# An antibody Fv against a charged helical site on antibiotic biosynthesis monooxygenase

The site on this antibiotic biosynthesis monooxygenase from Betaproteobacteria is largely helical and mixes acidic and basic side chains with small nonpolar patches. A binder has to cover those patches while supplying partners for the charges it shields from water. All structures and outcomes here come from computation rather than experiment, so every statement about binding is a prediction.

Target sequence: MTVVTSVKVKPGKFDEYMAYLAGPYRELMEASKKAGNIVGYSVYSTRPRTPNEADLYLTTTYANMAAFDGMEDREAPLMNKVFGSRKQSMQKSADRESMREVIGSELVRELILK

Starting Fv: VH: QVQLVQSGAEVKKPGSSVKVSCKASGYAFRFYDMHWVRQAPGQGLEWMGWIYFYNGKTQYNEKFKGRVTITADKSTSTAYMELSSLRSEDTAVYYCARLSQLRSYWGQGTTVTVSS VL: DIQMTQSPSSLSASVGDRVTITCKASQNIDDYLAWYQQKPGKAPKSLISSASSLQSGVPSRFSGSGSGTDFTLTISSLQPEDFATYFCQQADSDYYTFGQGTKVEIK

Backbone model:
């Protein structure tokens, strides 16, 4: 089970957002993987063909539907712990809104062809 | 490998100032705080303040407000702590630290001795 | 400010003893608490984060428990290298505070 988050990077913020992804985002995803909450994660660049298409896809893969169903409750505490104290983590999580917009979030499942 | 490397030991006279540096490497420092924590001989840990590299925002322990200034240079991944109007009570080891609920890292410490 | 009070301030123990150190917060901090070990002349070392999460490379004889205001660090079988000072630190507020420390000495 994989969640695909579609992201538009705000004008002039691409290098800044890449630094965010390489830092706290990566630390969060690696912690979630080590905890067994996720199987893996990836960041994909795109070649947008229209203004409404994403610049990036952020993917998170779960072992099964049970792992996905509890994901928000397991991930929110980790998000509140990445950047420092609880209060700082809440503030800093909001800072990424100045760099990008989430334009979609889709749950995808591999279909086995016969 | 995360490393926090601090400047060397200093001997200062009362009334002067000291500026300690802390160079960060091995992580994407921009979106993390850098803390300063001191420890007088035989005493506990005393939090002095933090700076957020991304926007330069600071928070200070009220005890040191007016005497402590924490700054950062993003181009060199270096934080600085300057303590002014030094007193003998300011003799301590000064640490920089990245304090996180997932993992914390500490510099090696900088001994500052204030004596006449 | 969130006050952190450790107990005891010091203790004497023998190798093999079970050691328990407590930390009390002046208000609810959920599980936003860390434990550090410090040996003389060295920087503090992370032992436990989030009240109970053992840091990588820390021996399994160390454990943490608690939530809210009352927290415990336990060393199940004290080893010679565990004679040190231990600190708790709250990680709920952006105004950071440490407990005063607990010195563990050889009996």
């Amino acid at each position: 089970m994989t969640v695909v988050t579609s992201v538009k990077v705000k004008p002039g913020k691409f290098d800044e957002y890449m630094a965010y992804l390489a830092g706290p985002y990566r630390e969060l995803m690696e912690a979630s993987k080590k905890a067994g909450n996720i199987v893996g994660y990836s960041v994909y660049s795109t070649r947008p063909r229209t203004p409404n298409e994403a610049d990036l896809y952020l993917t998170t893969t779960y072992a099964n539907m049970a792992a996905f169903d509890g994901m928000e409750d397991r991930e929110a505490p980790l998000m509140n712990k990445v950047f420092g104290s609880r209060k700082q983590s809440m503030q800093k999580s909001a800072d990424r809104e100045s760099m990008r917009e989430v334009i979609g979030s889709e749950l995808v499942r591999e279909l086995i062809l016969k | 490998q995360v490393q926090l490397v601090q400047s060397g030991a200093e001997v200062k006279k009362p009334g002067s100032s000291v500026k300690v540096s802390c160079k960060a490497s091995g992580y994407a420092f921009r979106f993390y705080d850098m803390h300063w924590v001191r420890q007088a001989p035989g005493q506990g840990l005393e939090w002095m303040g933090w700076i957020y590299f991304y926007n330069g925002k600071t928070q200070y322990n009220e005890k040191f407000k007016g005497r402590v200034t924490i700054t950062a240079d993003k181009s060199t991944s270096t934080a600085y702590m300057e303590l002014s109007s030094l007193r003998s009570e300011d003799t301590a080891v000064y640490y920089c630290a990245r304090l996180s609920q997932l993992r914390s890292y500490w510099g090696q410490g900088t001994t500052v001795t204030v004596s006449s | 400010d969130i006050q952190m009070t450790q107990s005891p301030s010091s203790l004497s123990a023998s190798v093999g003893d079970r050691v328990t150190i407590t930390c009390k917060a002046s208000q609810n901090i959920d599980d936003y608490l860390a434990w550090y070990q410090q040996k003389p002349g060295k920087a503090p070392k992370s032992l436990i984060s989030s009240a109970s999460s053992l840091q990588s490379g820390v021996p399994s004889r160390f454990s943490g428990s608690g939530s809210g205001t009352d927290f415990t660090l336990t060393i199940s079988s004290l080893q010679p290298e565990d004679f040190a000072t231990y600190f708790c630190q709250q990680a709920d507020s952006d105004y950071y505070t440490f407990g005063q420390g607990t010195k563990v000495e050889i009996k």

Numbering is sequential along each chain and follows no antibody scheme. Binder residues are marked heavy or light, and all others belong to the target. Each design modifies the current lead, initially the starting Fv, and is compared with it.

## The aromatic contacts and their neighbours

The first design combines heavy Ala28→Val, heavy Leu102→Trp, light Tyr32→Phe and light Tyr96→Phe, and the predicted effect is strongly negative. In the lead, heavy Ala28 grazes Ala19 and Gly23, while heavy Leu102 in CDR-H3 rests against Glu27, Lys81 and Val82. Light Tyr32 covers Asn80, Lys81 and Arg86, and light Tyr96 hydrogen-bonds to Ser85 and Gln88. The variant has no reliably modelled complex, so crowding by tryptophan and loss of hydroxyls are only possible causes.

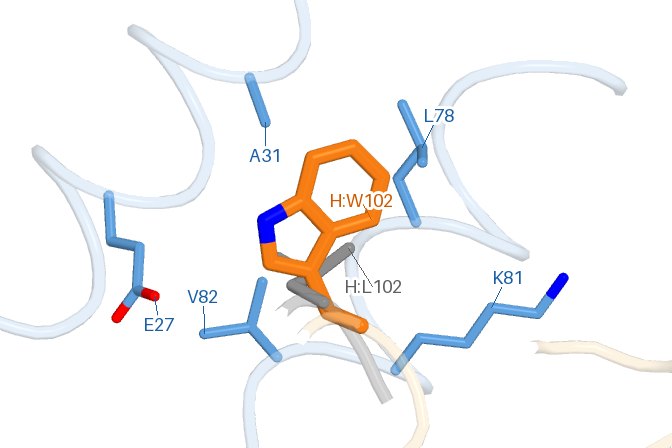
Heavy Leu102→Trp near Glu27, Lys81 and Val82, with the old side chain gray, the new one orange and target residues blue. Dashes in these pictures mark polar contacts in a single prediction; the text follows the consensus of the predictions, so the two can differ.

Heavy Tyr32→Ile, heavy Tyr54→Arg, light Ser50→Leu and light Ala91→Thr together also have a large negative predicted effect. Heavy Tyr32 in CDR-H1 lies over Gly23 and Pro24 and hydrogen-bonds to Glu27, a bond isoleucine cannot make. Heavy Tyr54 in CDR-H2 bonds to Glu16 and leans on Asp95. Arginine suits those acids in charge but lacks the ring. The light-chain replacements add bulk near Lys81 and Arg86, and no dependable pose emerges to separate these effects.

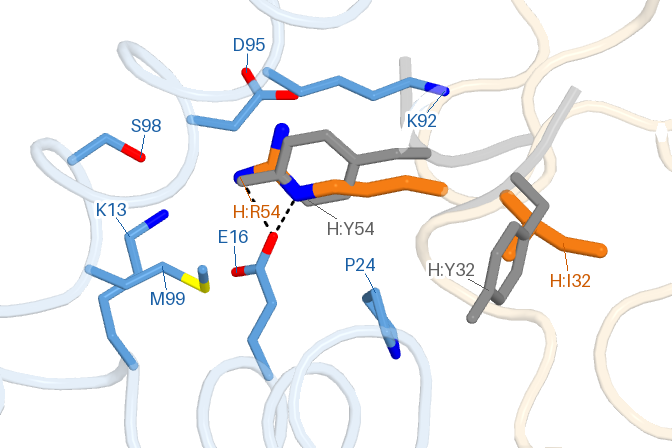
Heavy Tyr54→Arg and heavy Tyr32→Ile, with Glu16, Pro24, Asp95 and Met99.

For heavy Trp50→Thr alone, the predicted effect is neutral. The CDR-H2 indole lies against Gln88, which threonine hardly reaches. This contact appears to contribute little, and the lead keeps its tryptophan.

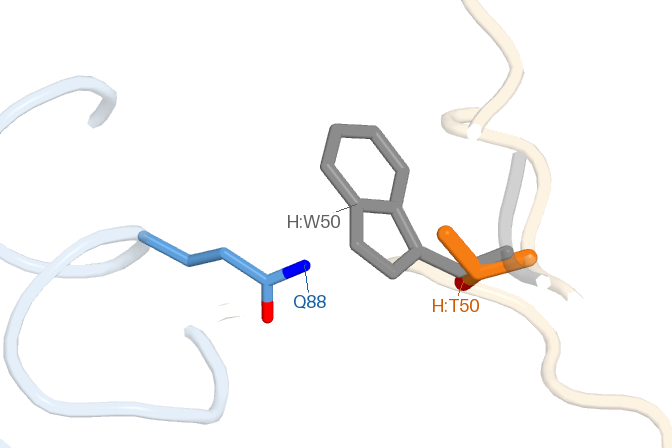
Heavy Trp50→Thr beside Gln88.

With heavy Tyr32→Leu, heavy Tyr52→Ser, heavy Tyr54→Arg and light Tyr96→Glu, the predicted effect is sharply negative. The replacements remove rings from Pro24, Lys92, Glu16 and Gln88, respectively. Tyrosine can both cover the nonpolar stem of a charged residue and bond to its tip, so the combined loss may be too great. The modelled pose is too uncertain to confirm this.

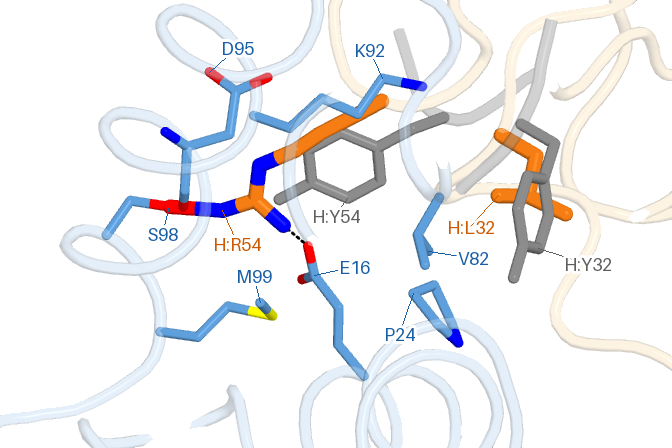
Heavy Tyr54→Arg and heavy Tyr32→Leu, with Glu16, Pro24, Val82 and Asp95.

Heavy Trp50→His, heavy Tyr52→Glu, heavy Tyr54→Arg and light Asp94→Thr give a strongly negative prediction. Glutamate could in principle pair with Lys92, and arginine with Glu16, but no credible complex results. The design gives up much of the aromatic surface of CDR-H2, along with the salt bridge from light Asp94 in CDR-L3 to Lys87.

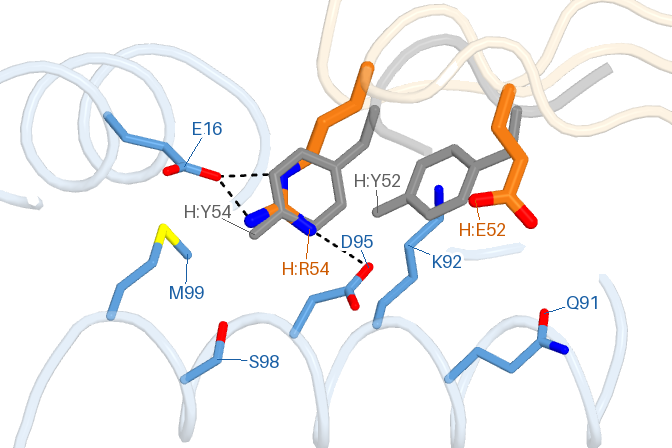
Heavy Tyr54→Arg and heavy Tyr52→Glu, with Glu16, Lys92 and Asp95.

The predicted effect of heavy Tyr54→Phe, heavy Leu102→Ala and light Ser50→Pro is markedly negative. Phenylalanine keeps the ring but cannot hydrogen-bond to Glu16, alanine offers less surface to Val82, and proline constrains CDR-L2 beside Lys81. Any of these could matter, since the variant cannot be placed on the target with confidence.

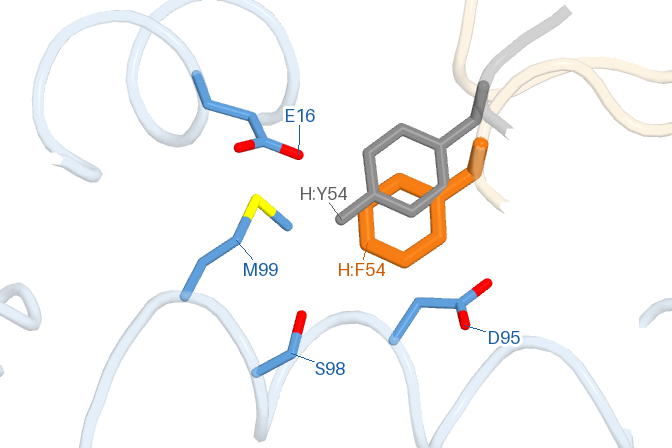
Heavy Tyr54→Phe near Glu16, Asp95, Ser98 and Met99.

Combining heavy Tyr52→Phe, heavy Leu99→Tyr, heavy Leu102→Phe and light Asp94→Ile has a large negative predicted effect. The ring beside Lys92 loses its hydroxyl, and the charge opposite Lys87 disappears. CDR-H3 gains rings near Gly84 and Val82, where room may be limited, although the pose is again unresolved. The starting Fv remains the current lead.

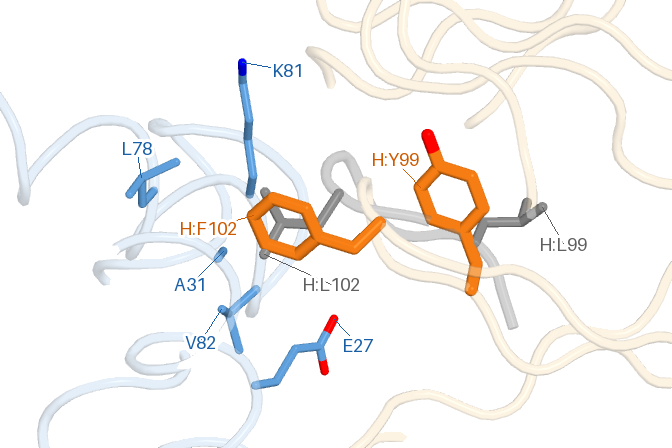
Heavy Leu102→Phe and heavy Leu99→Tyr, with Glu27, Leu78, Lys81 and Val82.

## CDR-H3 and the surface around Glu27

Heavy Ser100→Asn has a positive predicted effect. Serine only brushes Lys81, Val82 and Gly84. The longer asparagine hydrogen-bonds to Glu27 and the Val82 backbone and rests against Val82, while heavy Ala28 settles onto Ala22. The amide probably helps by linking polar groups on separate target helices. This design becomes the current lead.

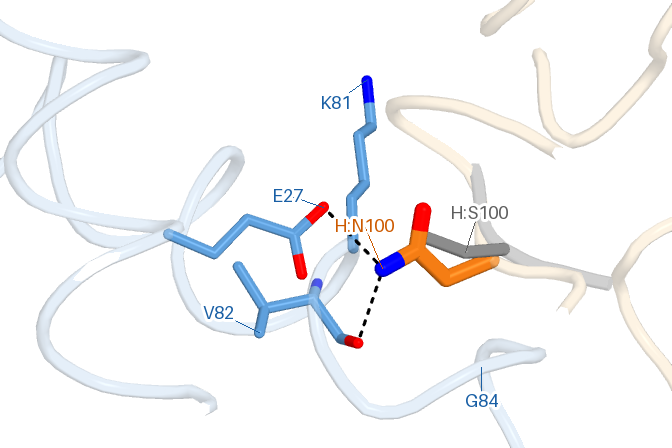
Heavy Ser100→Asn among Glu27, Lys81, Val82 and Gly84.

For heavy Phe31→Val, heavy Arg98→Tyr, heavy Asn100→Leu and light Asp94→Ser, the prediction is strongly negative. Heavy Phe31 in CDR-H1 covers Glu16, Ala19, Tyr20, Pro24 and Met99, a patch that valine may be too short to span. Glu27 is deprived of both its salt bridge with heavy Arg98 and its bond with heavy Asn100, and the light-chain side chain against Lys87 and Gln88 shrinks. Without a trustworthy pose, these losses cannot be ranked.

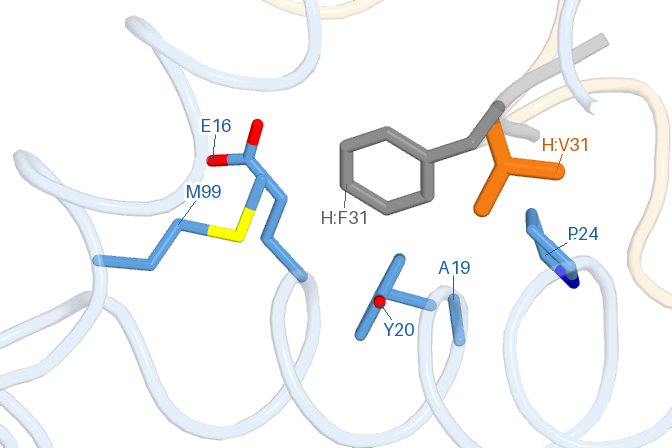
Heavy Phe31→Val at Glu16, Ala19, Tyr20, Pro24 and Met99.

Heavy Leu102→Ile leaves predicted binding essentially unchanged. Isoleucine keeps the contacts with Glu27, Lys81 and Val82 and extends to Ala31 and Leu78. Light-chain hydrogen bonds to Lys81 and Ser85 lapse, as does the packing of light Tyr96 against Gln88, perhaps offsetting the gain. The lead stays as it is.

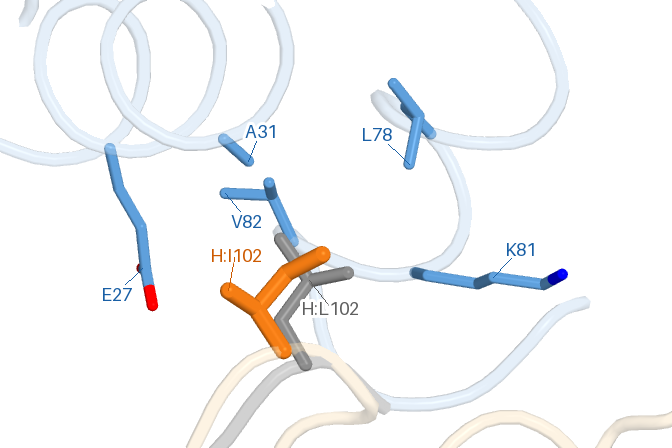
Heavy Leu102→Ile with Glu27, Ala31, Leu78, Lys81 and Val82.

## The heavy-chain loops and the light-chain flank

Heavy Phe31→Met, heavy Lys57→Arg, light Ala91→Gly and light Asp92→Tyr have a positive predicted effect together. Flexible methionine covers the same patch as phenylalanine. In CDR-H2, where lysine scarcely met Gln91, arginine lies along it and forms a salt bridge with Asp95. In CDR-L3, glycine loses the backbone bond to Arg86, while tyrosine trades a salt bridge with Arg86 and a backbone bond to Lys87 for packing and a backbone bond with Arg86. No replacement can be credited individually, and all four enter the current lead.

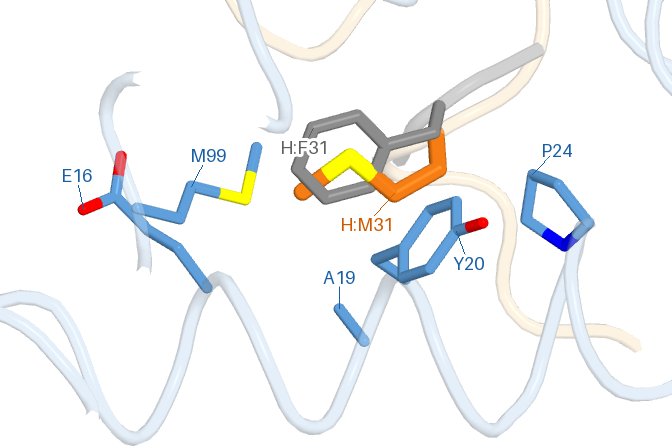
Heavy Phe31→Met against Glu16, Ala19, Tyr20, Pro24 and Met99.

The predicted effect of heavy Ala28→Pro, heavy Leu102→Ile and heavy Arg103→Ser is positive. Proline widens the CDR-H1 contact from Ala22 to Ala19 and Gly23, where small target residues leave room for its ring. Isoleucine sits on Lys81 and Val82, whereas leucine in this lead met Glu27, Leu78 and Val82. Serine hydrogen-bonds to Glu27, which arginine hardly contacted despite its complementary charge. The light chain gains bonds to Asn80 and Lys81, though light Tyr92 releases Arg86. Isoleucine alone was neutral in an earlier lead, so the gain may depend on the other replacements. All three are carried forward.

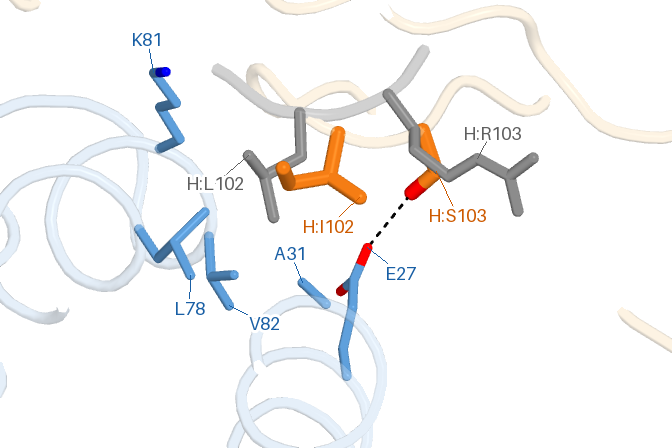
Heavy Leu102→Ile and heavy Arg103→Ser, with Glu27, Leu78, Lys81 and Val82.

Light Leu54→Tyr makes no appreciable predicted difference and is not adopted. This CDR-L2 position bonds to Lys34 through its backbone before and after, which probably explains why the side chain matters little.

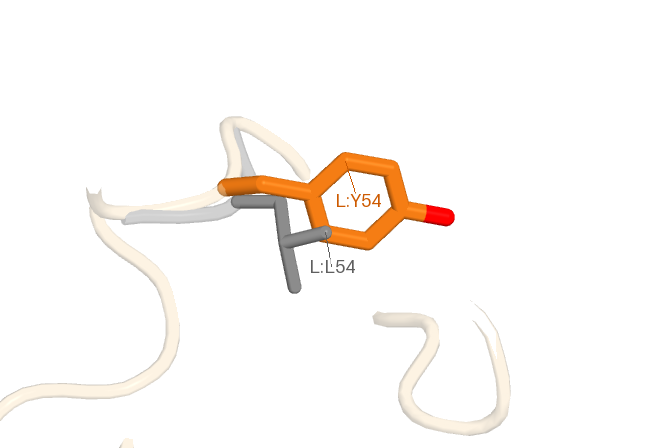
Light Leu54→Tyr, with no target residue near enough to be drawn.

Heavy Arg57→Asn is also neutral in the prediction. Asparagine keeps no steady contact with the target, giving up Gln91 and the Asp95 salt bridge. Light Tyr32 also leaves Asn80, while heavy Gln101 gains a bond to the Gly84 backbone. The salt bridge thus appears dispensable, though the lead retains arginine.

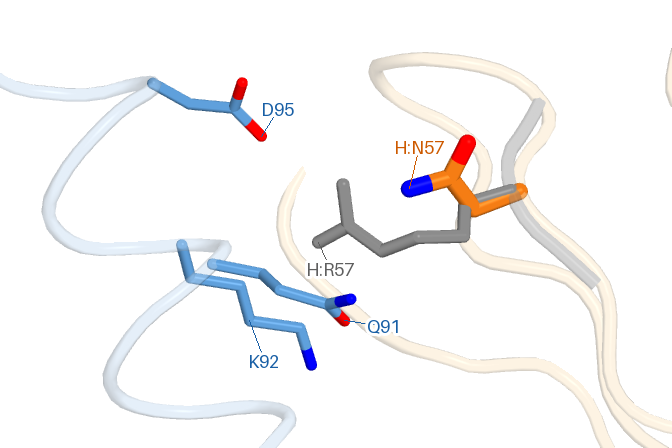
Heavy Arg57→Asn near Gln91, Lys92 and Asp95.

Heavy Tyr32→Gln, heavy Tyr54→Phe and heavy Ile102→Val produce a large negative predicted effect. Glutamine stays on Pro24 and bonds to the Val82 backbone, but loses the tyrosine's bonds to Gly23 and Glu27. Phenylalanine loses the Glu16 hydrogen bond and the Met99 contact, and heavy Met31 withdraws from Glu16 and Ala19. Valine still meets Lys81 and Val82 and adds Glu27, so the tyrosine replacements are the likelier cause, although neither is isolated.

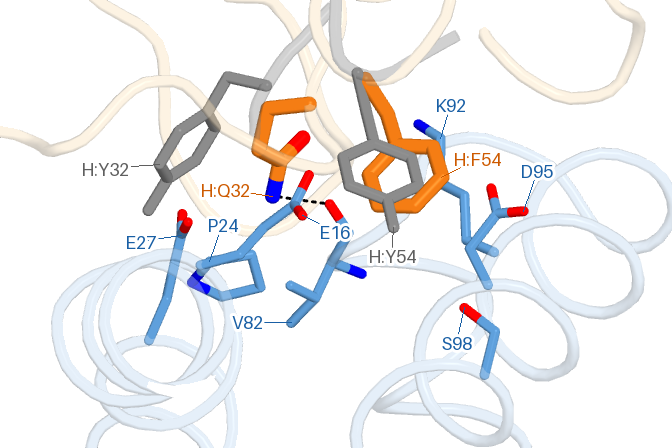
Heavy Tyr54→Phe and heavy Tyr32→Gln, with Glu16, Pro24, Glu27, Val82 and Asp95.

With light Tyr92→Phe, the predicted effect is negligible. In this lead the tyrosine only skims Ser85 and Arg86, and phenylalanine skims Ser85, so the hydroxyl seems to have little to do. The lead is unchanged.

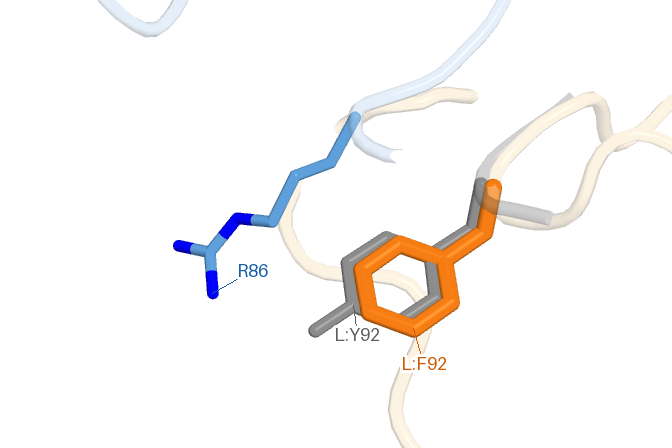
Light Tyr92→Phe beside Arg86.

## What the site asks of a binder

The best design is the lead completed by heavy Ala28→Pro, heavy Leu102→Ile and heavy Arg103→Ser. It also carries heavy Met31, heavy Arg57, heavy Asn100, light Gly91 and light Tyr92. Its interface is modelled with confidence, and its predicted binding is far better than that of the starting Fv.

Final Fv: VH: QVQLVQSGAEVKKPGSSVKVSCKASGYPFRMYDMHWVRQAPGQGLEWMGWIYFYNGRTQYNEKFKGRVTITADKSTSTAYMELSSLRSEDTAVYYCARLNQISSYWGQGTTVTVSS VL: DIQMTQSPSSLSASVGDRVTITCKASQNIDDYLAWYQQKPGKAPKSLISSASSLQSGVPSRFSGSGSGTDFTLTISSLQPEDFATYFCQQGYSDYYTFGQGTKVEIK

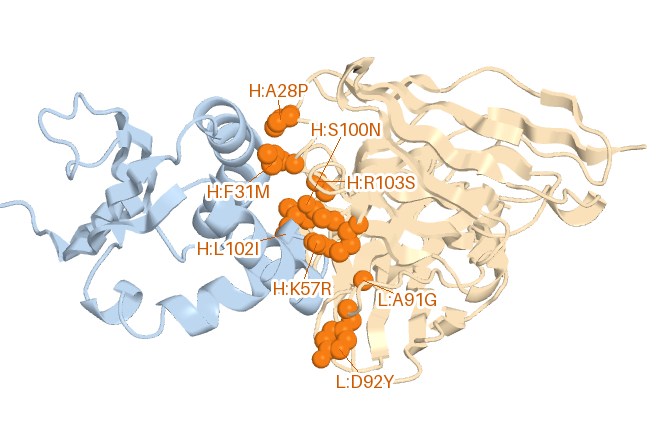
The final complex, with the target pale blue, the binder pale orange and side chains that differ from the start as orange spheres.

The predictions favor surrounding Glu27 with hydrogen-bond donors, supplied by heavy Tyr32, heavy Arg98, heavy Asn100 and heavy Ser103. Of these, only the asparagine has a benefit shown in isolation. They also favor fitted nonpolar contacts: proline at heavy 28 near Ala22, methionine or phenylalanine at heavy 31 over Tyr20 and Met99, and leucine or isoleucine at heavy 102 against Val82. The target's lysines meet carboxylates, with heavy Asp33 at Lys92, light Asp31 at Lys81 and light Asp94 at Lys87.

Heavy 50, heavy 57, light 54 and light 92 each tolerate the single replacement tested. The predictions argue against replacing heavy Tyr32 or heavy Tyr54, putting a ring at heavy 102, or stripping Glu27 of its partners. Each of these appears only in strongly negative designs, but always alongside other replacements, so the individual costs remain inferred.